Mutations in a minibinder designed against Euryhalocaulis dihydroneopterin aldolase

A surface that mixes nonpolar side chains with charges of both signs poses a chemical problem, because a binder must cover the former while leaving the latter paired or hydrated. The site examined on dihydroneopterin aldolase from Euryhalocaulis was of this kind, with isoleucine, valine and proline lying among lysine, arginine and glutamate. All structures and binding effects described here were predicted by computation, and none was measured.

Target sequence: MAQVSIQIQALKIVASIGVWARERTTPQPIEIDITAWLNAAPQHDKLEETASYDDIAKAAQMVADRRHHDLIETLAVDICKEVVAMGAVESAEVRVTKIPQTVNAEALTATAKL

Starting minibinder, 73 residues: DLIAEGREALRNIGRNPPKDIRVLERLLSSVDVDASFREELLKLARADGEDRVDRLRFAIRFAVWRLRREQRQ

Modelled complex:
């Protein structure tokens, strides 16, 4: 029995995120990786049997736009919730990456799975 | 070397904003991003305001990070 997942790699959006005071007033680019595992493998090659790539990307953008997020962890969890709410999706994993402003590191990443 | 140009711009960020914007334009033309995202970042970088230097820094750091990842893959 086939298990099917869909992955959007390196979705790039501009978001209001971070705990640093200037991050509240300055939108920044972030990168999002999303994996959605389907309830069942498509049997009739029909669009309604899967989760639309466009709808997954729109959900991520919508969650990011809804409010400022202090934590990339929270953004990752919130996107996961929106993706698993899609009828064809059994579970999801979301990874959010931003560039740190105060920590001497190349990138900060948080992963959430539901 | 675009990565070296980006790093130099970050070291001198805000001393010459038009130059910083030109470096960002070159970086974004080289990374695998769509036109909508590129234009959104450039719009943020070109906007006036006291936080302009932070916008340039955020965008150039992201573009350098992305370009480095694409070159390693």
């Amino acid at each position: 029995m086939a298990q099917v997942s869909i992955q959007i790699q390196a979705l790039k959006i501009v978001a209001s995120i971070g705990v640093w005071a200037r991050e509240r007033t300055t939108p920044q680019p972030i990168e999002i990786d999303i994996t959605a595992w389907l309830n069942a493998a498509p049997q009739h090659d029909k669009l309604e049997e899967t989760a639309s790539y466009d709808d997954i990307a729109k959900a991520a953008q919508m969650v990011a736009d809804r409010r400022h997020h202090d934590l990339i962890e929270t953004l990752a969890v919130d996107i996961c919730k929106e993706v698993v709410a899609m009828g064809a999706v059994e579970s999801a994993e979301v990874r959010v990456t931003k560039i740190p402003q105060t920590v001497n590191a190349e990138a900060l990443t948080a992963t959430a799975k539901l | 070397d675009l990565i070296a140009e980006g790093r130099e711009a970050l070291r001198n960020i805000g001393r010459n904003p038009p130059k910083d914007i030109r470096v960002l334009e070159r970086l974004l033309s080289s990374v695998d991003v769509d036109a909508s995202f590129r234009e959104e970042l450039l719009k943020l970088a070109r906007a006036d305001g006291e936080d302009r230097v932070d916008r340039l820094r955020f965008a150039i750091r992201f573009a350098v990070w992305r370009l480095r990842r694409e070159q390693r893959q």

The binder faced the target mainly through helices 3 and 4. In each round, a mutation was made in the best design so far, termed the parent sequence, and compared with it.

1. Relative to the parent sequence, R66Q strengthened the predicted association with the target. Binder Arg66, on helix 4, had formed a salt bridge with target Glu31 but also lay against the positively charged target Lys12. Glutamine kept the packing on Lys12 without the charge. Relief of that repulsion may have outweighed the lost salt bridge, although binder Arg69 now approached Lys12. R66Q was carried forward.

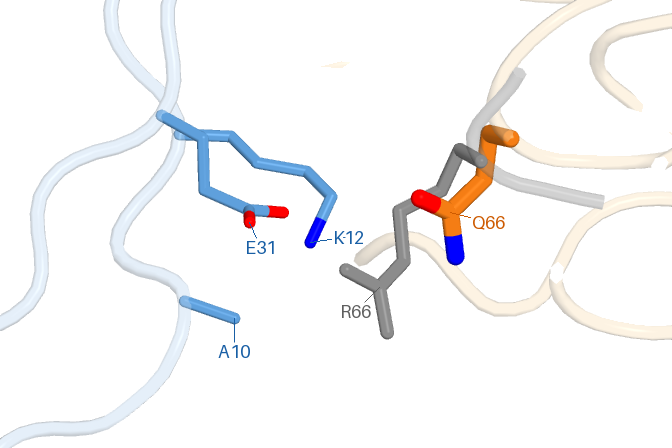
R66Q near target Ala10, Lys12 and Glu31, with the old side chain in gray, the new one in orange and target residues in blue. The close-ups each come from a single predicted structure, whose polar contacts are dashed; the text follows the consensus of the predictions, so the two can differ.

2. Binding was computed for E40R, which neither helped nor hurt appreciably. Glutamate and arginine at this helix 3 position both rested against target Val14, suggesting that the contact relied on the aliphatic stem of the side chain rather than its charge. The parent sequence was retained.

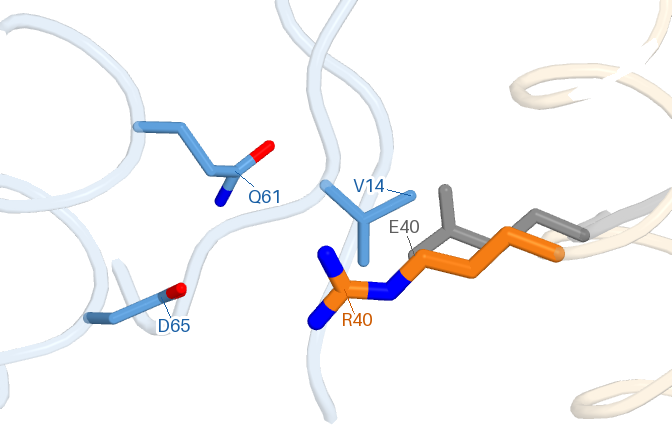
E40R with target Val14, Gln61 and Asp65.

3. Carrying W65R, the binder formed a weaker predicted interaction than the parent sequence did. On helix 4, Trp65 had spanned target Glu31, Thr97, Ile99, Glu106 and Ala107. Arginine still reached Ile99 and Ala107 and formed a salt bridge with Glu31, but left Thr97 and Glu106 uncovered, and binder Arg61 lost its hydrogen bond to target Gln101. The ion pair apparently could not replace the broad indole surface, and the mutation was dropped.

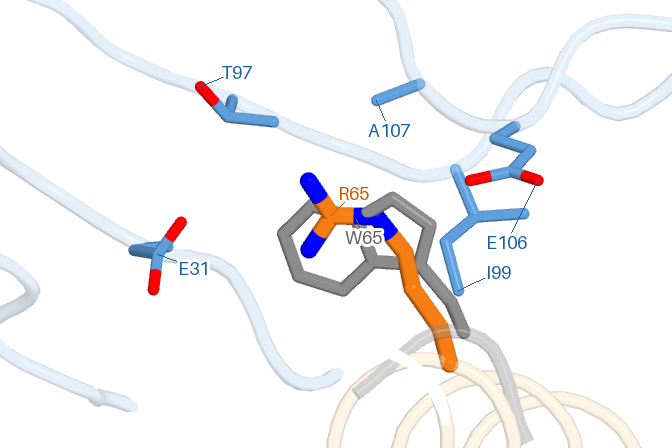
W65R with target Glu31, Thr97, Ile99, Glu106 and Ala107.

4. For F62Y, predicted binding was down. Binder Phe62, on helix 4, had contacted target Lys12, Pro29, Ile30 and Ile99, and tyrosine no longer reached Ile30. Despite some gains elsewhere, binder Phe37 and Leu44 lost contact with target Pro29 and Pro27, respectively, and binder Asp54 lost its salt bridge to target Arg22. Accommodating the hydroxyl may have shifted the whole interface. Phenylalanine was retained.

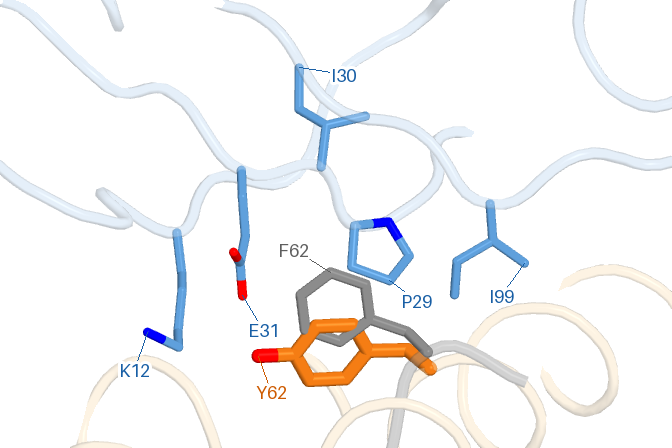
F62Y with target Lys12, Pro29, Ile30, Glu31 and Ile99.

5. Against the parent sequence, the D51P variant lost on predicted affinity. Asp51, in a binder loop, had only grazed target Thr25 and Thr26. Proline packed against both, while the hydrogen bond from binder Arg61 to target Gln101 disappeared. The local contacts did not explain the decline, though proline may have constrained the loop unfavorably. The mutation was discarded.

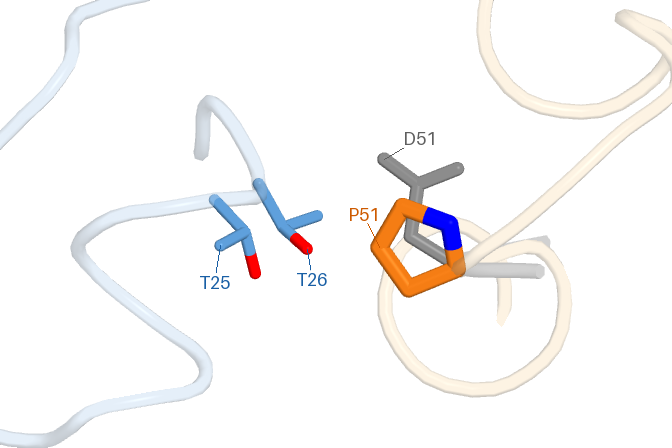
D51P with target Thr25 and Thr26.

6. R68K was likely neutral for predicted binding. Lysine preserved the salt bridge from this helix 4 position to target Glu106, so either long, positively charged side chain appeared to serve. The parent sequence kept arginine.

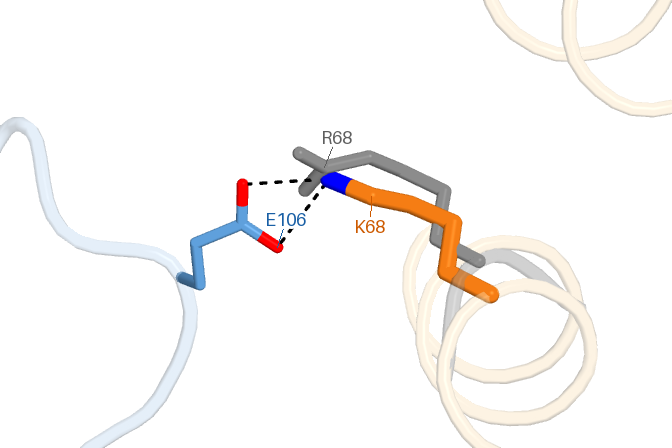
R68K with target Glu106.

7. Relative to the parent sequence, F37K greatly weakened the predicted association. Binder Phe37, on helix 3, had lain across the target strand residues Lys12, Ile13, Val14 and Pro29. The variant could not be placed reliably on the target and was set aside. A positive charge was probably ill suited to a largely nonpolar patch bordered by a lysine.

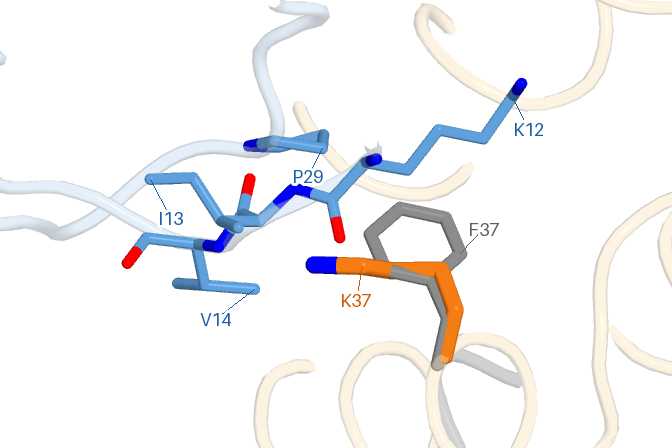
F37K laid onto the pose of the parent sequence, with target Lys12, Ile13, Val14 and Pro29.

8. Binding was modelled for F37S, which hurt it severely. Again no dependable complex emerged. Serine is uncharged but too short to cover the target's Lys12 to Val14 stretch and Pro29, so the two substitutions together pointed to loss of the large hydrophobic ring as a shared cause. Binder Phe37 was retained.

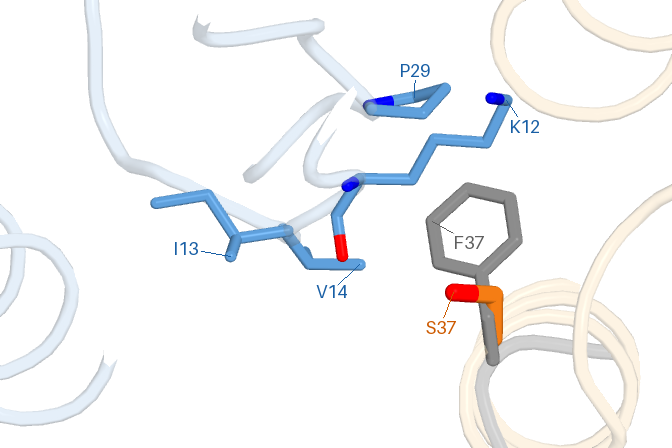
F37S laid onto the pose of the parent sequence, with target Lys12, Ile13, Val14 and Pro29.

9. Carrying A59Y, the binder roughly matched the parent sequence in predicted interaction strength. Ala59, on helix 4, had made marginal contact with target Pro29. Tyrosine packed against that proline and hydrogen-bonded to the backbone of target Pro27, and binder Gln66 gained a hydrogen bond to target Glu31. However, binder Asp54 left target Thr26, and binder Arg61 lost its hydrogen bond to target Gln101. Gains and losses may have cancelled, and the mutation was not adopted.

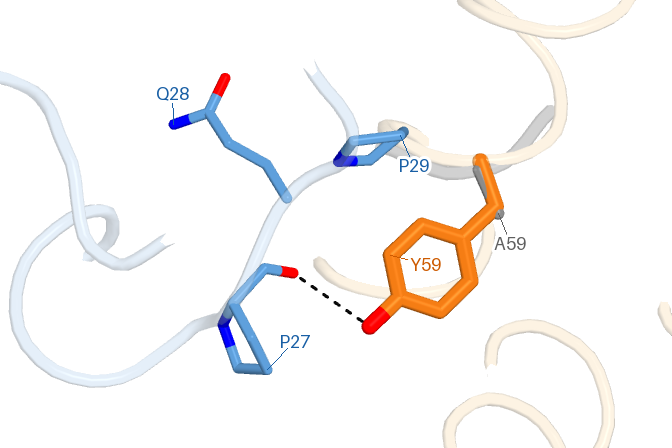
A59Y with target Pro27, Gln28 and Pro29.

10. For F62A, predicted binding was sharply down. A methyl group replaced the ring that had covered target Lys12, Pro29, Ile30 and Ile99, and no trustworthy binding mode was found. Together with F62Y, this suggested that the site favored a side chain both bulky and fully nonpolar. The parent sequence was unchanged.

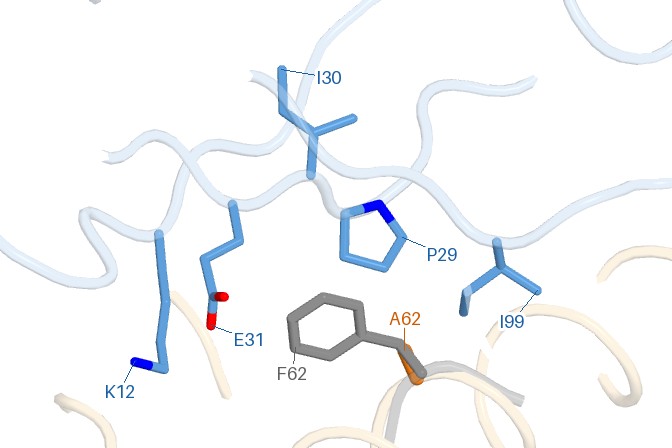
F62A with target Lys12, Pro29, Ile30, Glu31 and Ile99.

11. Against the parent sequence, the W65M variant lost heavily on predicted affinity. Methionine held on to target Ile99 and Ala107 but gave up Glu31, Thr97 and Glu106. Binder Gln66 gained a hydrogen bond to target Glu31, while binder Arg61 lost its bond to target Gln101. Hydrophobicity without the breadth of tryptophan seemed insufficient, and arginine had perhaps cost less because its salt bridge partly compensated. Tryptophan was retained.

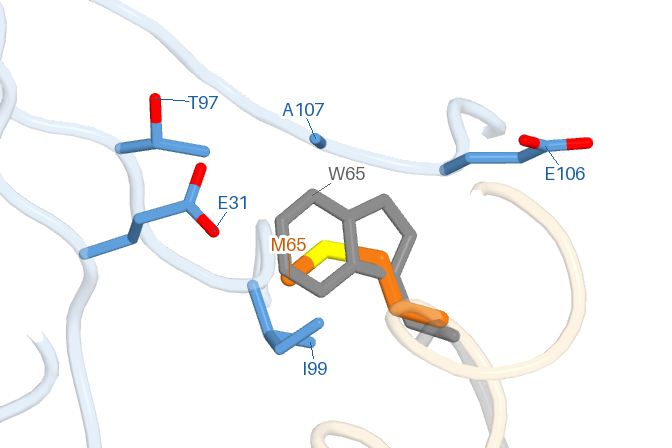
W65M with target Glu31, Thr97, Ile99, Glu106 and Ala107.

12. D54F was likely a major setback for predicted binding. Binder Asp54, on helix 4, had touched target Arg22 and Thr26 and formed a salt bridge with the arginine. The variant had no reliable placement and was discarded. Loss of the ion pair, the added bulk or both could have been responsible.

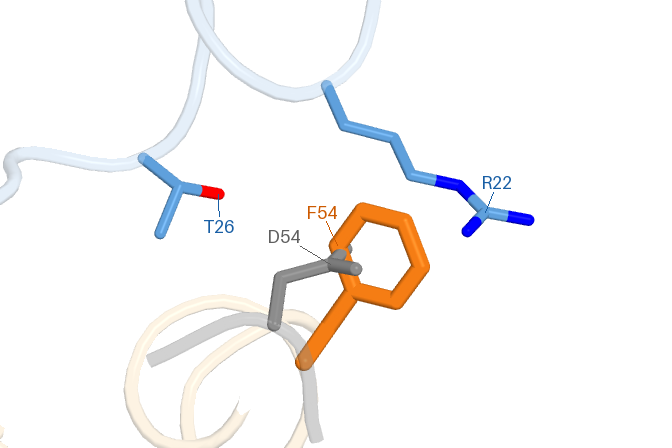
D54F laid onto the pose of the parent sequence, with target Arg22 and Thr26.

13. Relative to the parent sequence, L41K greatly weakened the computed association. Binder Leu41, on helix 3, had rested on target Pro29, whereas the lysine variant gave no well-defined complex. Drawing a charged amine out of water and against the nonpolar proline ring was presumably costly. Leucine was retained.

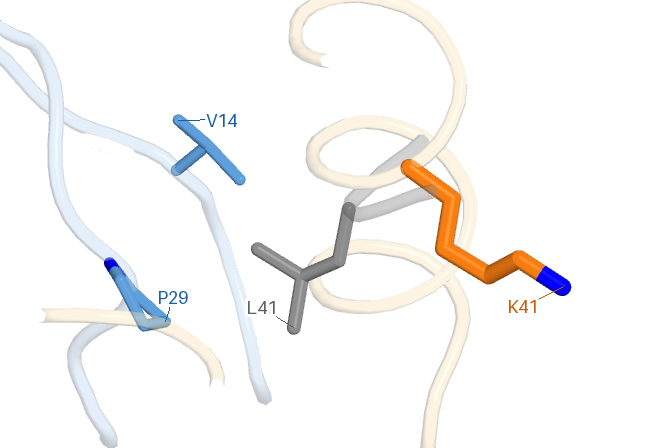
L41K laid onto the pose of the parent sequence, with target Val14 and Pro29.

14. Binding was computed for R57K, which left it about the same. Arg57, on binder helix 4, had made no persistent target contact, and lysine only brushed target Gln101. This conservative exchange at the rim apparently disturbed little, and it was not carried forward.

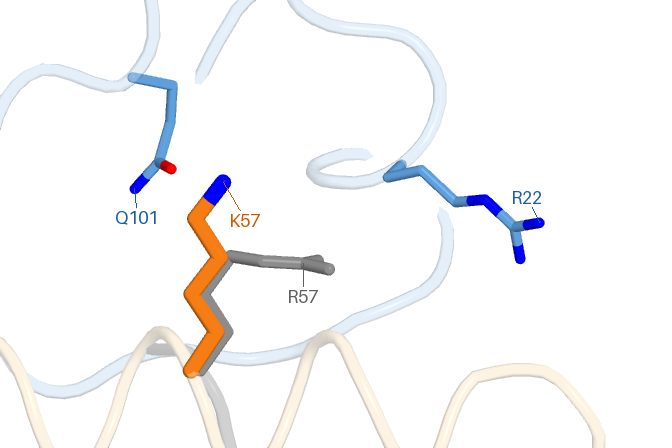
R57K with target Arg22 and Gln101.

15. Carrying E40P, the binder formed a much weaker predicted interaction than the parent sequence did. The contact with target Val14, which both glutamate and arginine had made, was lost. Proline also lacks the backbone amide hydrogen and may have distorted helix 3, which carried binder Phe37 and Leu41. The mutation was dropped.

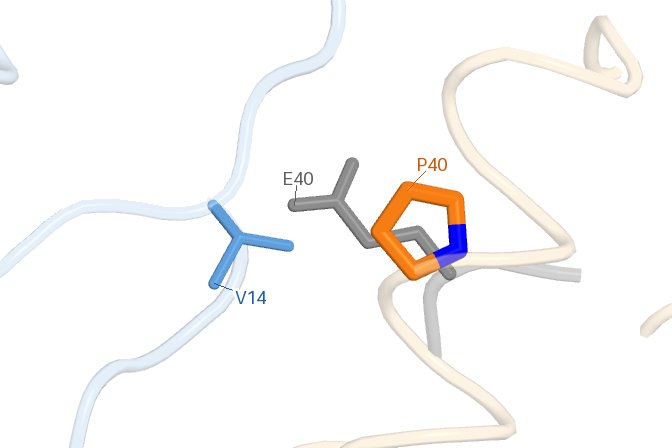
E40P with target Val14.

16. For R57Y, predicted binding was down. Neither side chain engaged the target steadily, so the effect was probably indirect. Binder Phe58 lost target Thr26 and Gln28 while gaining Ile99, and binder Asp54 also left Thr26. New hydrogen bonds from binder Arg61 to the target Ala105 backbone and from binder Gln66 to target Glu31 apparently did not compensate. The parent sequence was retained.

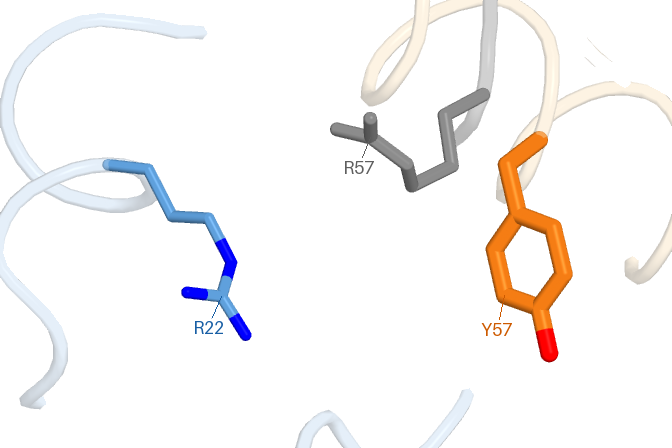
R57Y with target Arg22.

17. Against the parent sequence, the R61Q variant won on predicted affinity. Binder Arg61, on helix 4, had packed against target Ile99 and hydrogen-bonded to target Gln101 and the Pro100 backbone. Glutamine kept the Ile99 and Gln101 interactions but not the backbone bond, and binder Leu44 left target Pro27. The contacts alone did not explain the gain, although a shorter, neutral side chain may have been easier to desolvate. R61Q was carried forward.

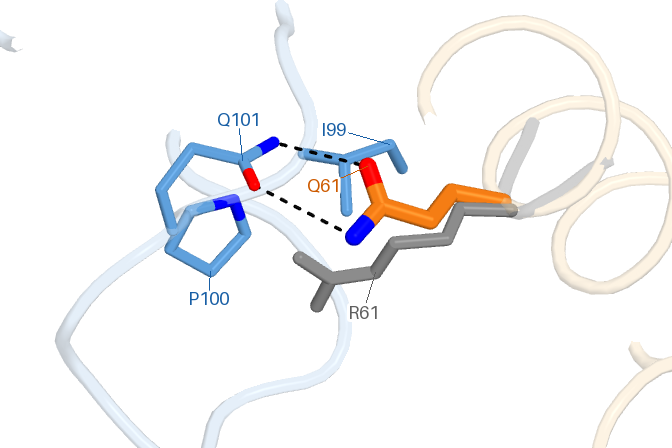
R61Q with target Ile99, Pro100 and Gln101.

18. L41W was likely a major setback for predicted binding. Tryptophan lay against target Pro29 as leucine had, so the contacts offered no clear cause. Considered with L41K, the result suggested a need for a nonpolar side chain of moderate size. Leucine was retained.

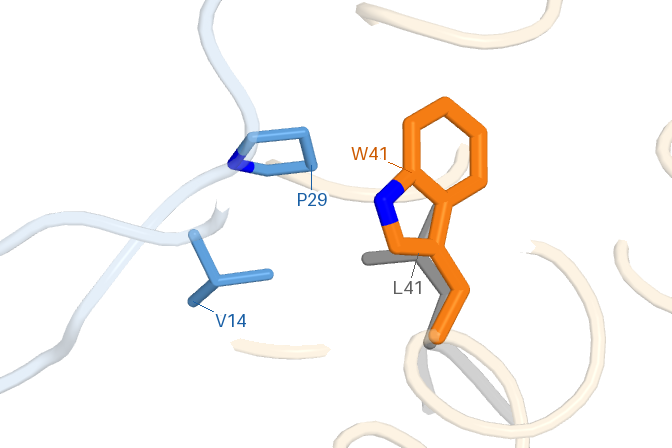
L41W with target Val14 and Pro29.

The best design overall carried R66Q and R61Q. It was predicted to bind far better than the starting design, and its interface was modelled with confidence.

Final sequence: DLIAEGREALRNIGRNPPKDIRVLERLLSSVDVDASFREELLKLARADGEDRVDRLRFAIQFAVWQLRREQRQ

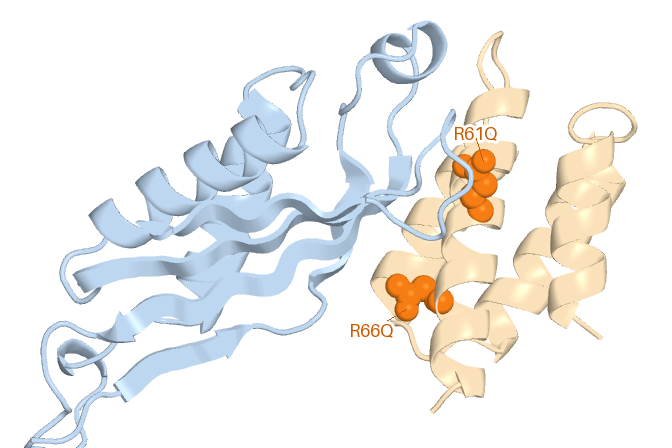
The whole final complex, with the target in pale blue, the binder in pale orange and the side chains introduced by R66Q and R61Q as orange spheres.

The predictions favored a binder that covered the target's strands with well-fitted hydrophobic side chains. Binder Phe37, Leu41 and Phe62 gathered around target Pro29, with large nonpolar rings preferred at 37 and 62 and a medium aliphatic group at 41. Binder Trp65 supplied a broad ring over target Thr97, Ile99 and Ala107. Around this core, the favored design paired binder Asp54 with target Arg22 and a cation at binder position 68 with target Glu106. In the final model, binder Arg69 and Arg72 also formed salt bridges with target Glu31 and Glu106, respectively, though neither position was varied. Neutral glutamine was preferred to arginine at binder position 66, near target Lys12 and Glu31, and at 61, beside target Ile99 and Gln101.

Within the binder, the predictions tolerated arginine at 40, lysine at 57 or 68 and tyrosine at 59, without clear benefit. They disfavored shrinking the core side chains or adding charge or a hydroxyl to them, as well as proline at 40 or 51 and the aromatic replacements tried at 41, 54 and 57.